A minibinder against a YkgJ family cysteine cluster protein

A phenylalanine on one helix of the target, a bacterial YkgJ family cysteine cluster protein, marked the middle of this site. The structures were models, so every effect on binding described here is a prediction, not a measurement.

Target sequence: MDTRNLKLDEMRAEIDRFYAAVDEHVRNLVRIHAKRLSCKKGCSACCIDGLTVFEVEAEHIRFHCSEELKHQKPHPLGKCAFLDDQGACRIYEHRPYVCRTQGLPLRWLDEDKEIEYRDICPLNENDDPIENLPENQCLTIGFFESWLAKIQLEFGNGFLKRLSLRELFDEIQKS

Starting binder, 73 residues: MSKKDKQMLKKLKKAALNAPPDLREEVEETLEKFEGMTIEEMEAEIESMDEDKLIYHHFKVAFDFALDEIENQ

That phenylalanine, F143, shared its helix with F144, S146, W147, A149, K150 and L153. The binder laid its fourth helix along them, while the start of its second met the target's E135 and N136. Each round altered the binder and was compared with the reference, the best design so far.

In round 1, P21D/K60R/F65L made predicted binding much weaker. P21 had rested against the target's E135 and N136, K60 had grazed its K150, and F65 had covered S146, A149, K150 and L153. The variant had no reliable pose. An aspartate beside E135 might have been repelled, but the changes could not be separated.

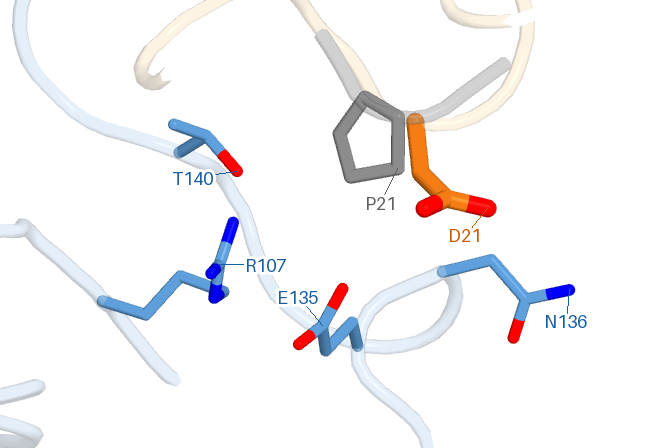
P21D near target R107, E135, N136 and T140, with the old side chain gray, the new one orange and the target's residues blue. Dashes in these pictures mark polar contacts in a single prediction; the description keeps to bonds found in a majority of the models.

Round 2, L17I/D64L/F65I, was strongly disfavored by the calculation, with no dependable placement. L17, on the first helix, had only brushed the target's L109. Leucine at 64 could not keep the salt bridge to the target's K150, and isoleucine offered less surface than the ring at 65; either might have mattered.

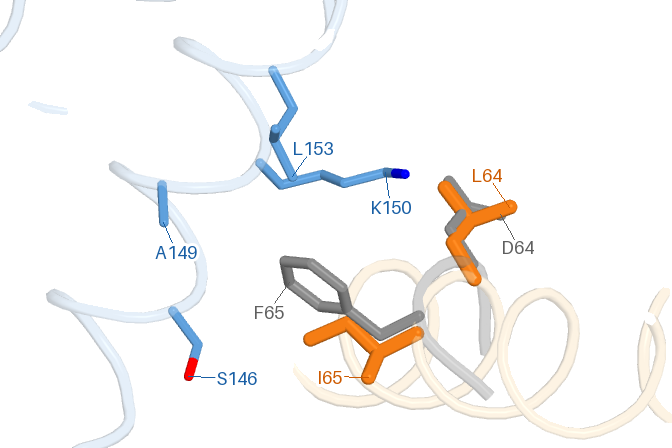
F65I and D64L beside target S146, A149, K150 and L153.

With L17I/R24P in round 3, predicted binding was greatly reduced and the pose became uncertain. R24 had paired with the target's E135, despite lying near the like-charged R107. Proline could not supply that charge and might also have distorted the second helix.

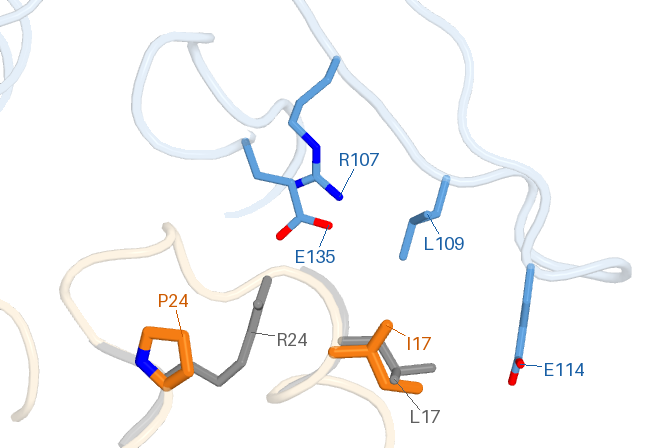
L17I and R24P laid onto the earlier pose, near target R107, L109, E114 and E135.

Round 4 tried P20S/P21R/F65Y, which was predicted to be very harmful. P20, in a loop, had leaned on the target's F143, and serine would have made that spot more polar and flexible. With no trustworthy pose, the effects of the arginine and the tyrosine hydroxyl were unclear.

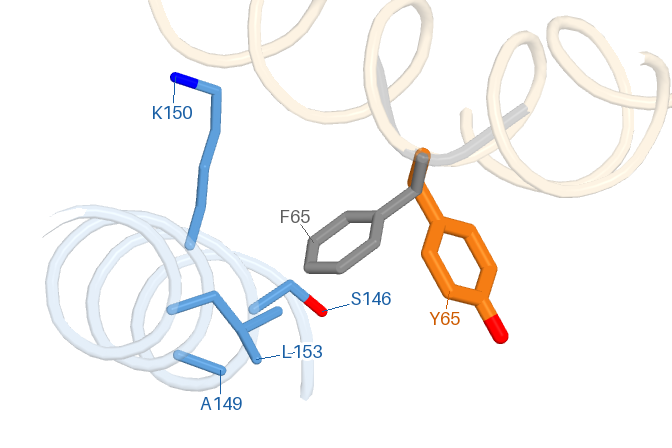
F65Y laid onto the earlier pose, beside target S146, A149, K150 and L153.

Predicted binding was far weaker for L17K/N18R/R24K in round 5. N18, on the first helix, had lightly touched the target from T140 to F143. Long, charged side chains at 17 and 18 may have fitted poorly, and lysine may not have matched R24's pairing with the target's E135, but no firm pose emerged.

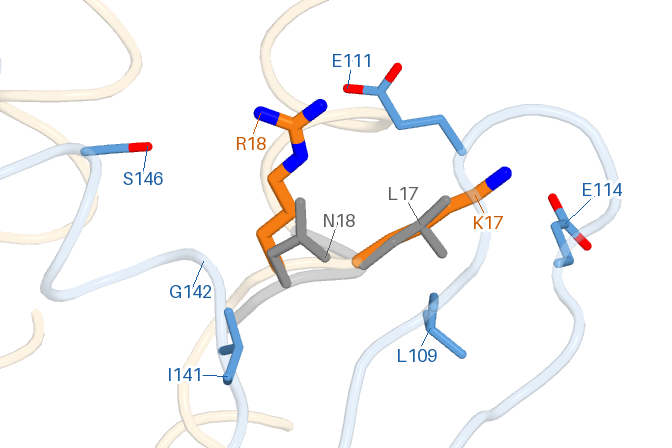
N18R and L17K laid onto the earlier pose, near target L109, E111, E114 and G142.

In round 6, the calculation heavily disfavored P21I/F65W and could not settle on a pose. Both positions stayed hydrophobic, so shape was a plausible cause: a branched side chain against the target's E135 and N136, or a larger ring against its helix.

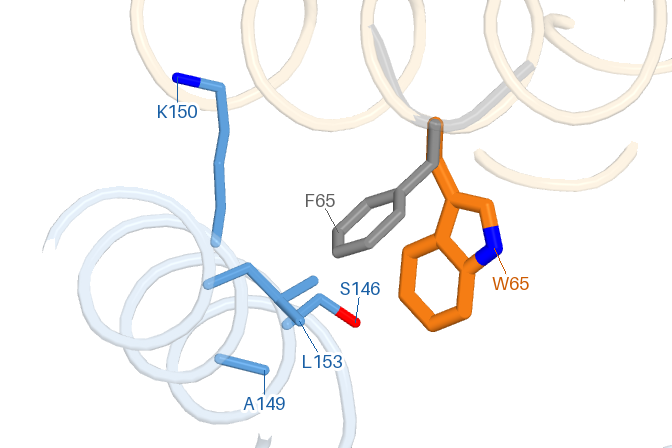
F65W laid onto the earlier pose, beside target S146, A149, K150 and L153.

P20I/F65Y, in round 7, sharply reduced predicted binding and again left the placement doubtful. Like round 4, it removed the proline touching the target's F143 and added a hydroxyl near A149 and L153, so those two effects remained entangled.

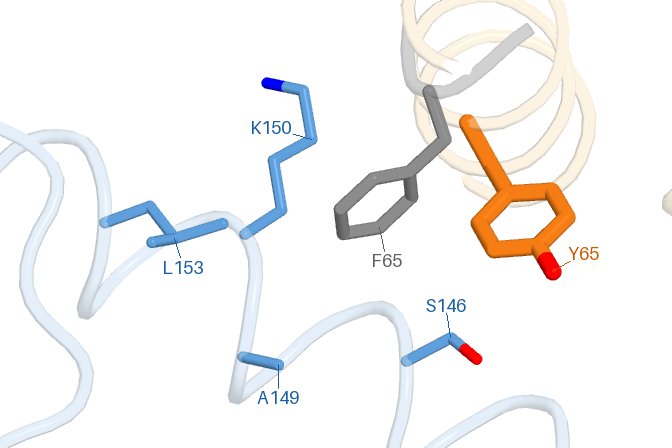
F65Y overlaid on the earlier pose, with target S146, A149, K150 and L153.

Round 8 brought N18F/H58F/D64N, predicted to be severely harmful. No credible complex was obtained. H58 had lain on the target's F143, a reasonable neighbor for phenylalanine, but the variant also put a bulky ring at 18 and neutralized the partner of the target's K150.

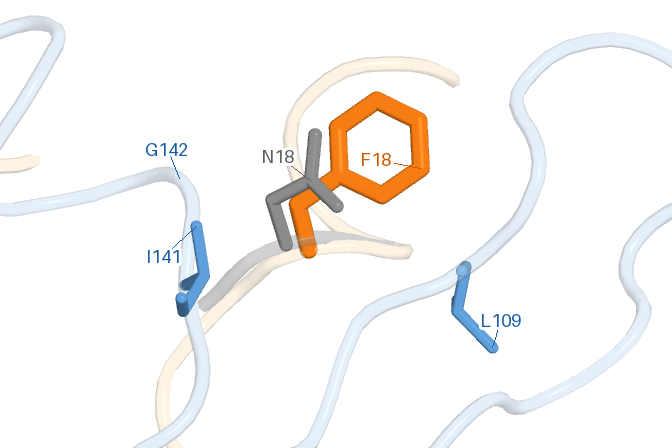
N18F laid onto the earlier pose, near target L109, I141 and G142.

For L54A/K60R in round 9, predicted binding was much weaker. The binder adopted a different pose, in which neither new residue kept a steady contact. L54, on the fourth helix, had sat against the target's F143 and F144, and alanine was probably too short to do the same.

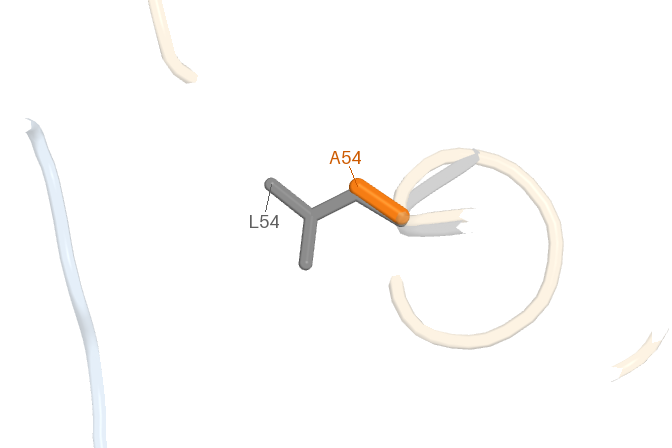
L54A, with the old binder laid onto the new pose and no target residue close enough to draw.

Round 10, N18V/V61I, was also strongly disfavored by the calculation. V18 skimmed the same target residues as N18, and I61 met S146, W147 and K150 just as V61 had. The contacts did not explain the loss.

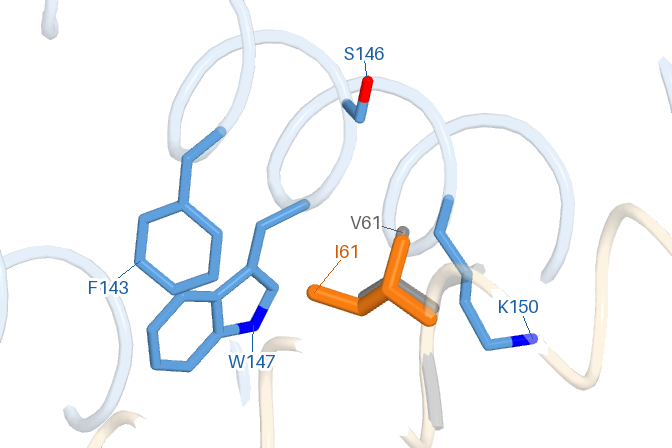
V61I among target F143, S146, W147 and K150.

In round 11, H57Q/H58F/F65Q improved predicted binding and became the reference. Q57 kept the histidine's contact with the target's W147 and added F143. F58 stayed on F143, while Q65 gave up most of the old ring's contacts and only grazed S146. A more hydrophobic partner for F143 may have outweighed that loss, though no change was tested alone. Evidently H58F was tolerable away from its round 8 companions.

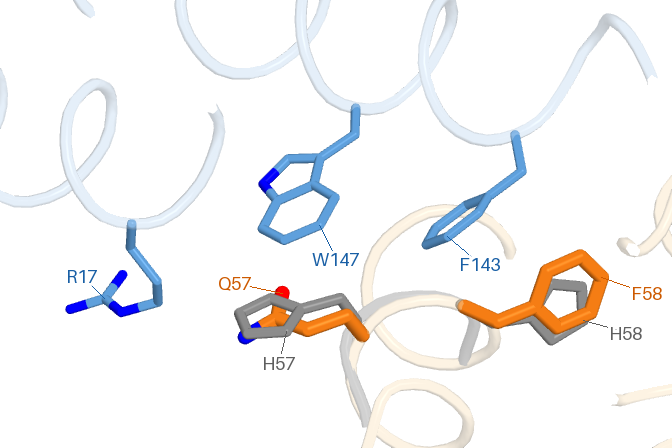
H57Q and H58F beside target R17, F143 and W147.

Round 12 added P21L/Q57F/Q65F, and predicted binding was stronger again. L21 kept the target's E135 and N136 and reached R107. F57 lay against its F143, W147 and R17, an aromatic and cationic setting suited to a ring, and the restored F65 recovered its earlier contacts. The binder's N18 also settled onto the target's T140. The broader packing probably helped, and the whole set was carried forward.

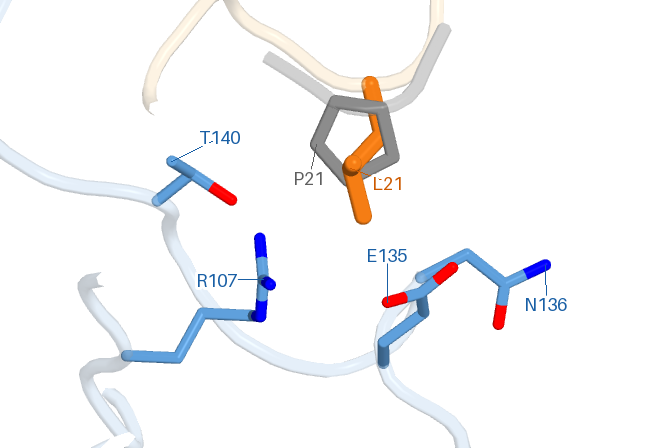
P21L near target R107, E135, N136 and T140.

E47N/D68M, in round 13, was predicted to be very harmful. Position 47, on the third helix, had no stable contact before or after. M68, on the fourth, just reached the target's L153, and the binder's N18 lost its packing on T140. These small shifts hardly accounted for so large a drop.

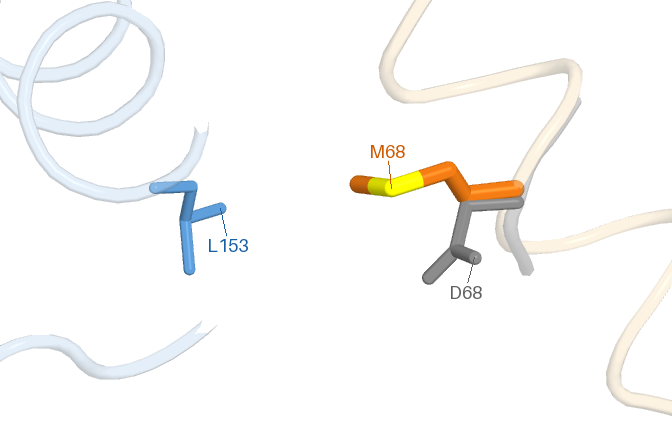
D68M near target L153.

With N18F/A19H/L21Y in round 14, predicted binding was greatly reduced, and no convincing pose remained. In the reference, N18 lay against the target's W108, L109 and T140 and hydrogen-bonded to the L109 backbone, which a phenylalanine side chain could not do. Extra bulk at 19, close to the target's T140, or at 21 may also have crowded the site.

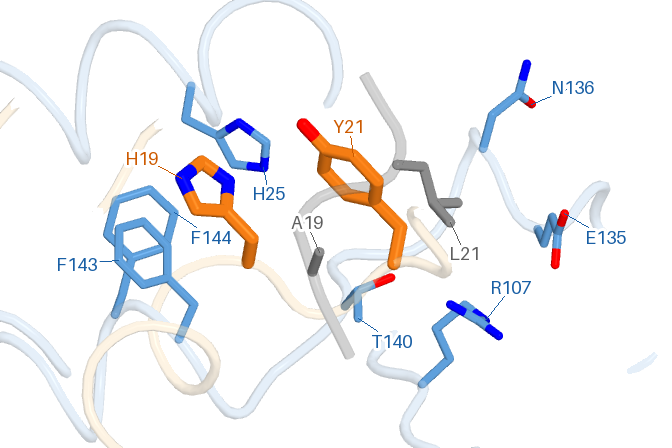
L21Y and A19H laid onto the earlier pose, near target H25, R107, E135, N136, T140 and F143.

The calculation strongly disfavored F57Y/D64H/F65L in round 15 and gave no secure placement. The variant added a hydroxyl to the ring beside the target's R17, F143 and W147, removed the acid paired with K150, and trimmed the side chain at 65. Any of these could have contributed.

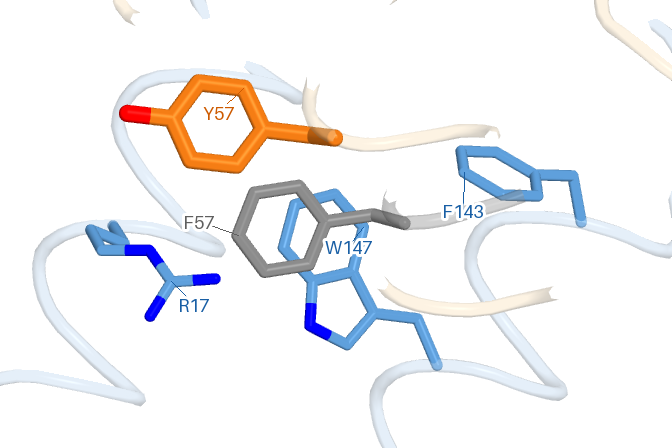
F57Y beside target R17, F143 and W147.

In round 16, T38S/K60R made predicted binding far weaker. Neither loop position 38 nor helical position 60 touched the target consistently, before or after, yet the binder's R24 lost its salt bridge to the target's E135. The effect was presumably indirect.

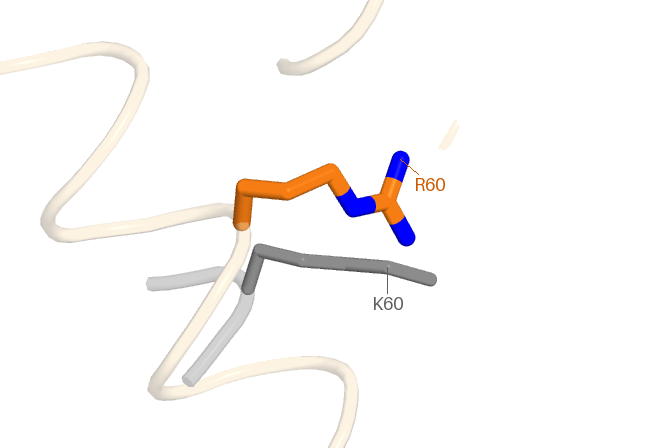
K60R, with no target residue close enough to draw.

Round 17, K53S/D68M, was favored by the calculation and became the reference. Neither loop position 53 nor position 68 made a lasting contact. Elsewhere, the binder's L17 gained the target's E114, and N18 gained G142 and a hydrogen bond to E111; N18 let go of T140, and L54 of F144. The binder may have reseated slightly, for reasons the contacts left open. Given round 13, the effect of D68M could not be judged apart from its partner.

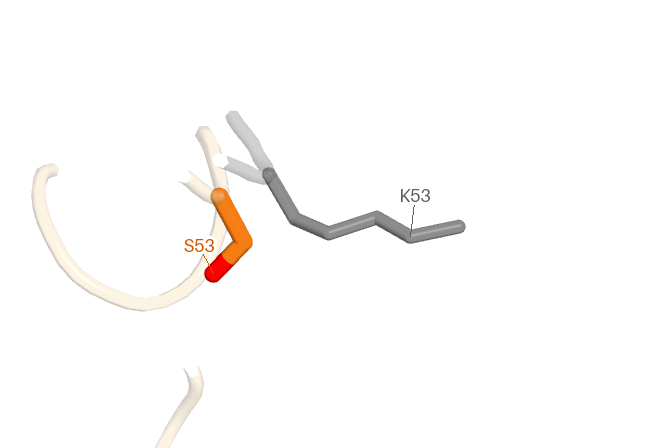
K53S, with no target residue close enough to draw.

That design, carrying P21L/K53S/H57F/H58F/D68M, was the best overall. Its predicted binding was far stronger than the start's, and its interface was modeled with confidence.

Final binder: MSKKDKQMLKKLKKAALNAPLDLREEVEETLEKFEGMTIEEMEAEIESMDEDSLIYFFFKVAFDFALMEIENQ

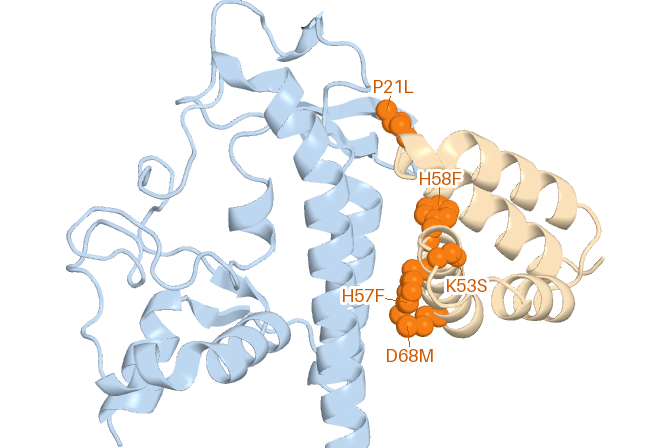
The whole final complex, with the target pale blue, the binder pale orange and the side chains that differ from the start as orange spheres.

The predictions favored a hydrophobic cover for the target's F143 and W147, built from the binder's P20, L54, F57, F58 and a compact V61, with F65 continuing onto A149 and L153. Beside it, they favored leucine at 21 against the target's E135 and N136, and a small polar N18 hydrogen-bonding to L109 and E111. Complementary charges bordered the interface: the binder's D64, R24, D52 and K14 paired with the target's K150, E135, R17 and D112, respectively.

The calculation disfavored variants that replaced N18, P20, R24 or D64, shortened L54, enlarged V61, carried K60R, or put leucine, isoleucine, tyrosine or tryptophan at 65, although glutamine there was tolerated. Since changes always came in groups, these are cautions about combinations more than verdicts on single residues.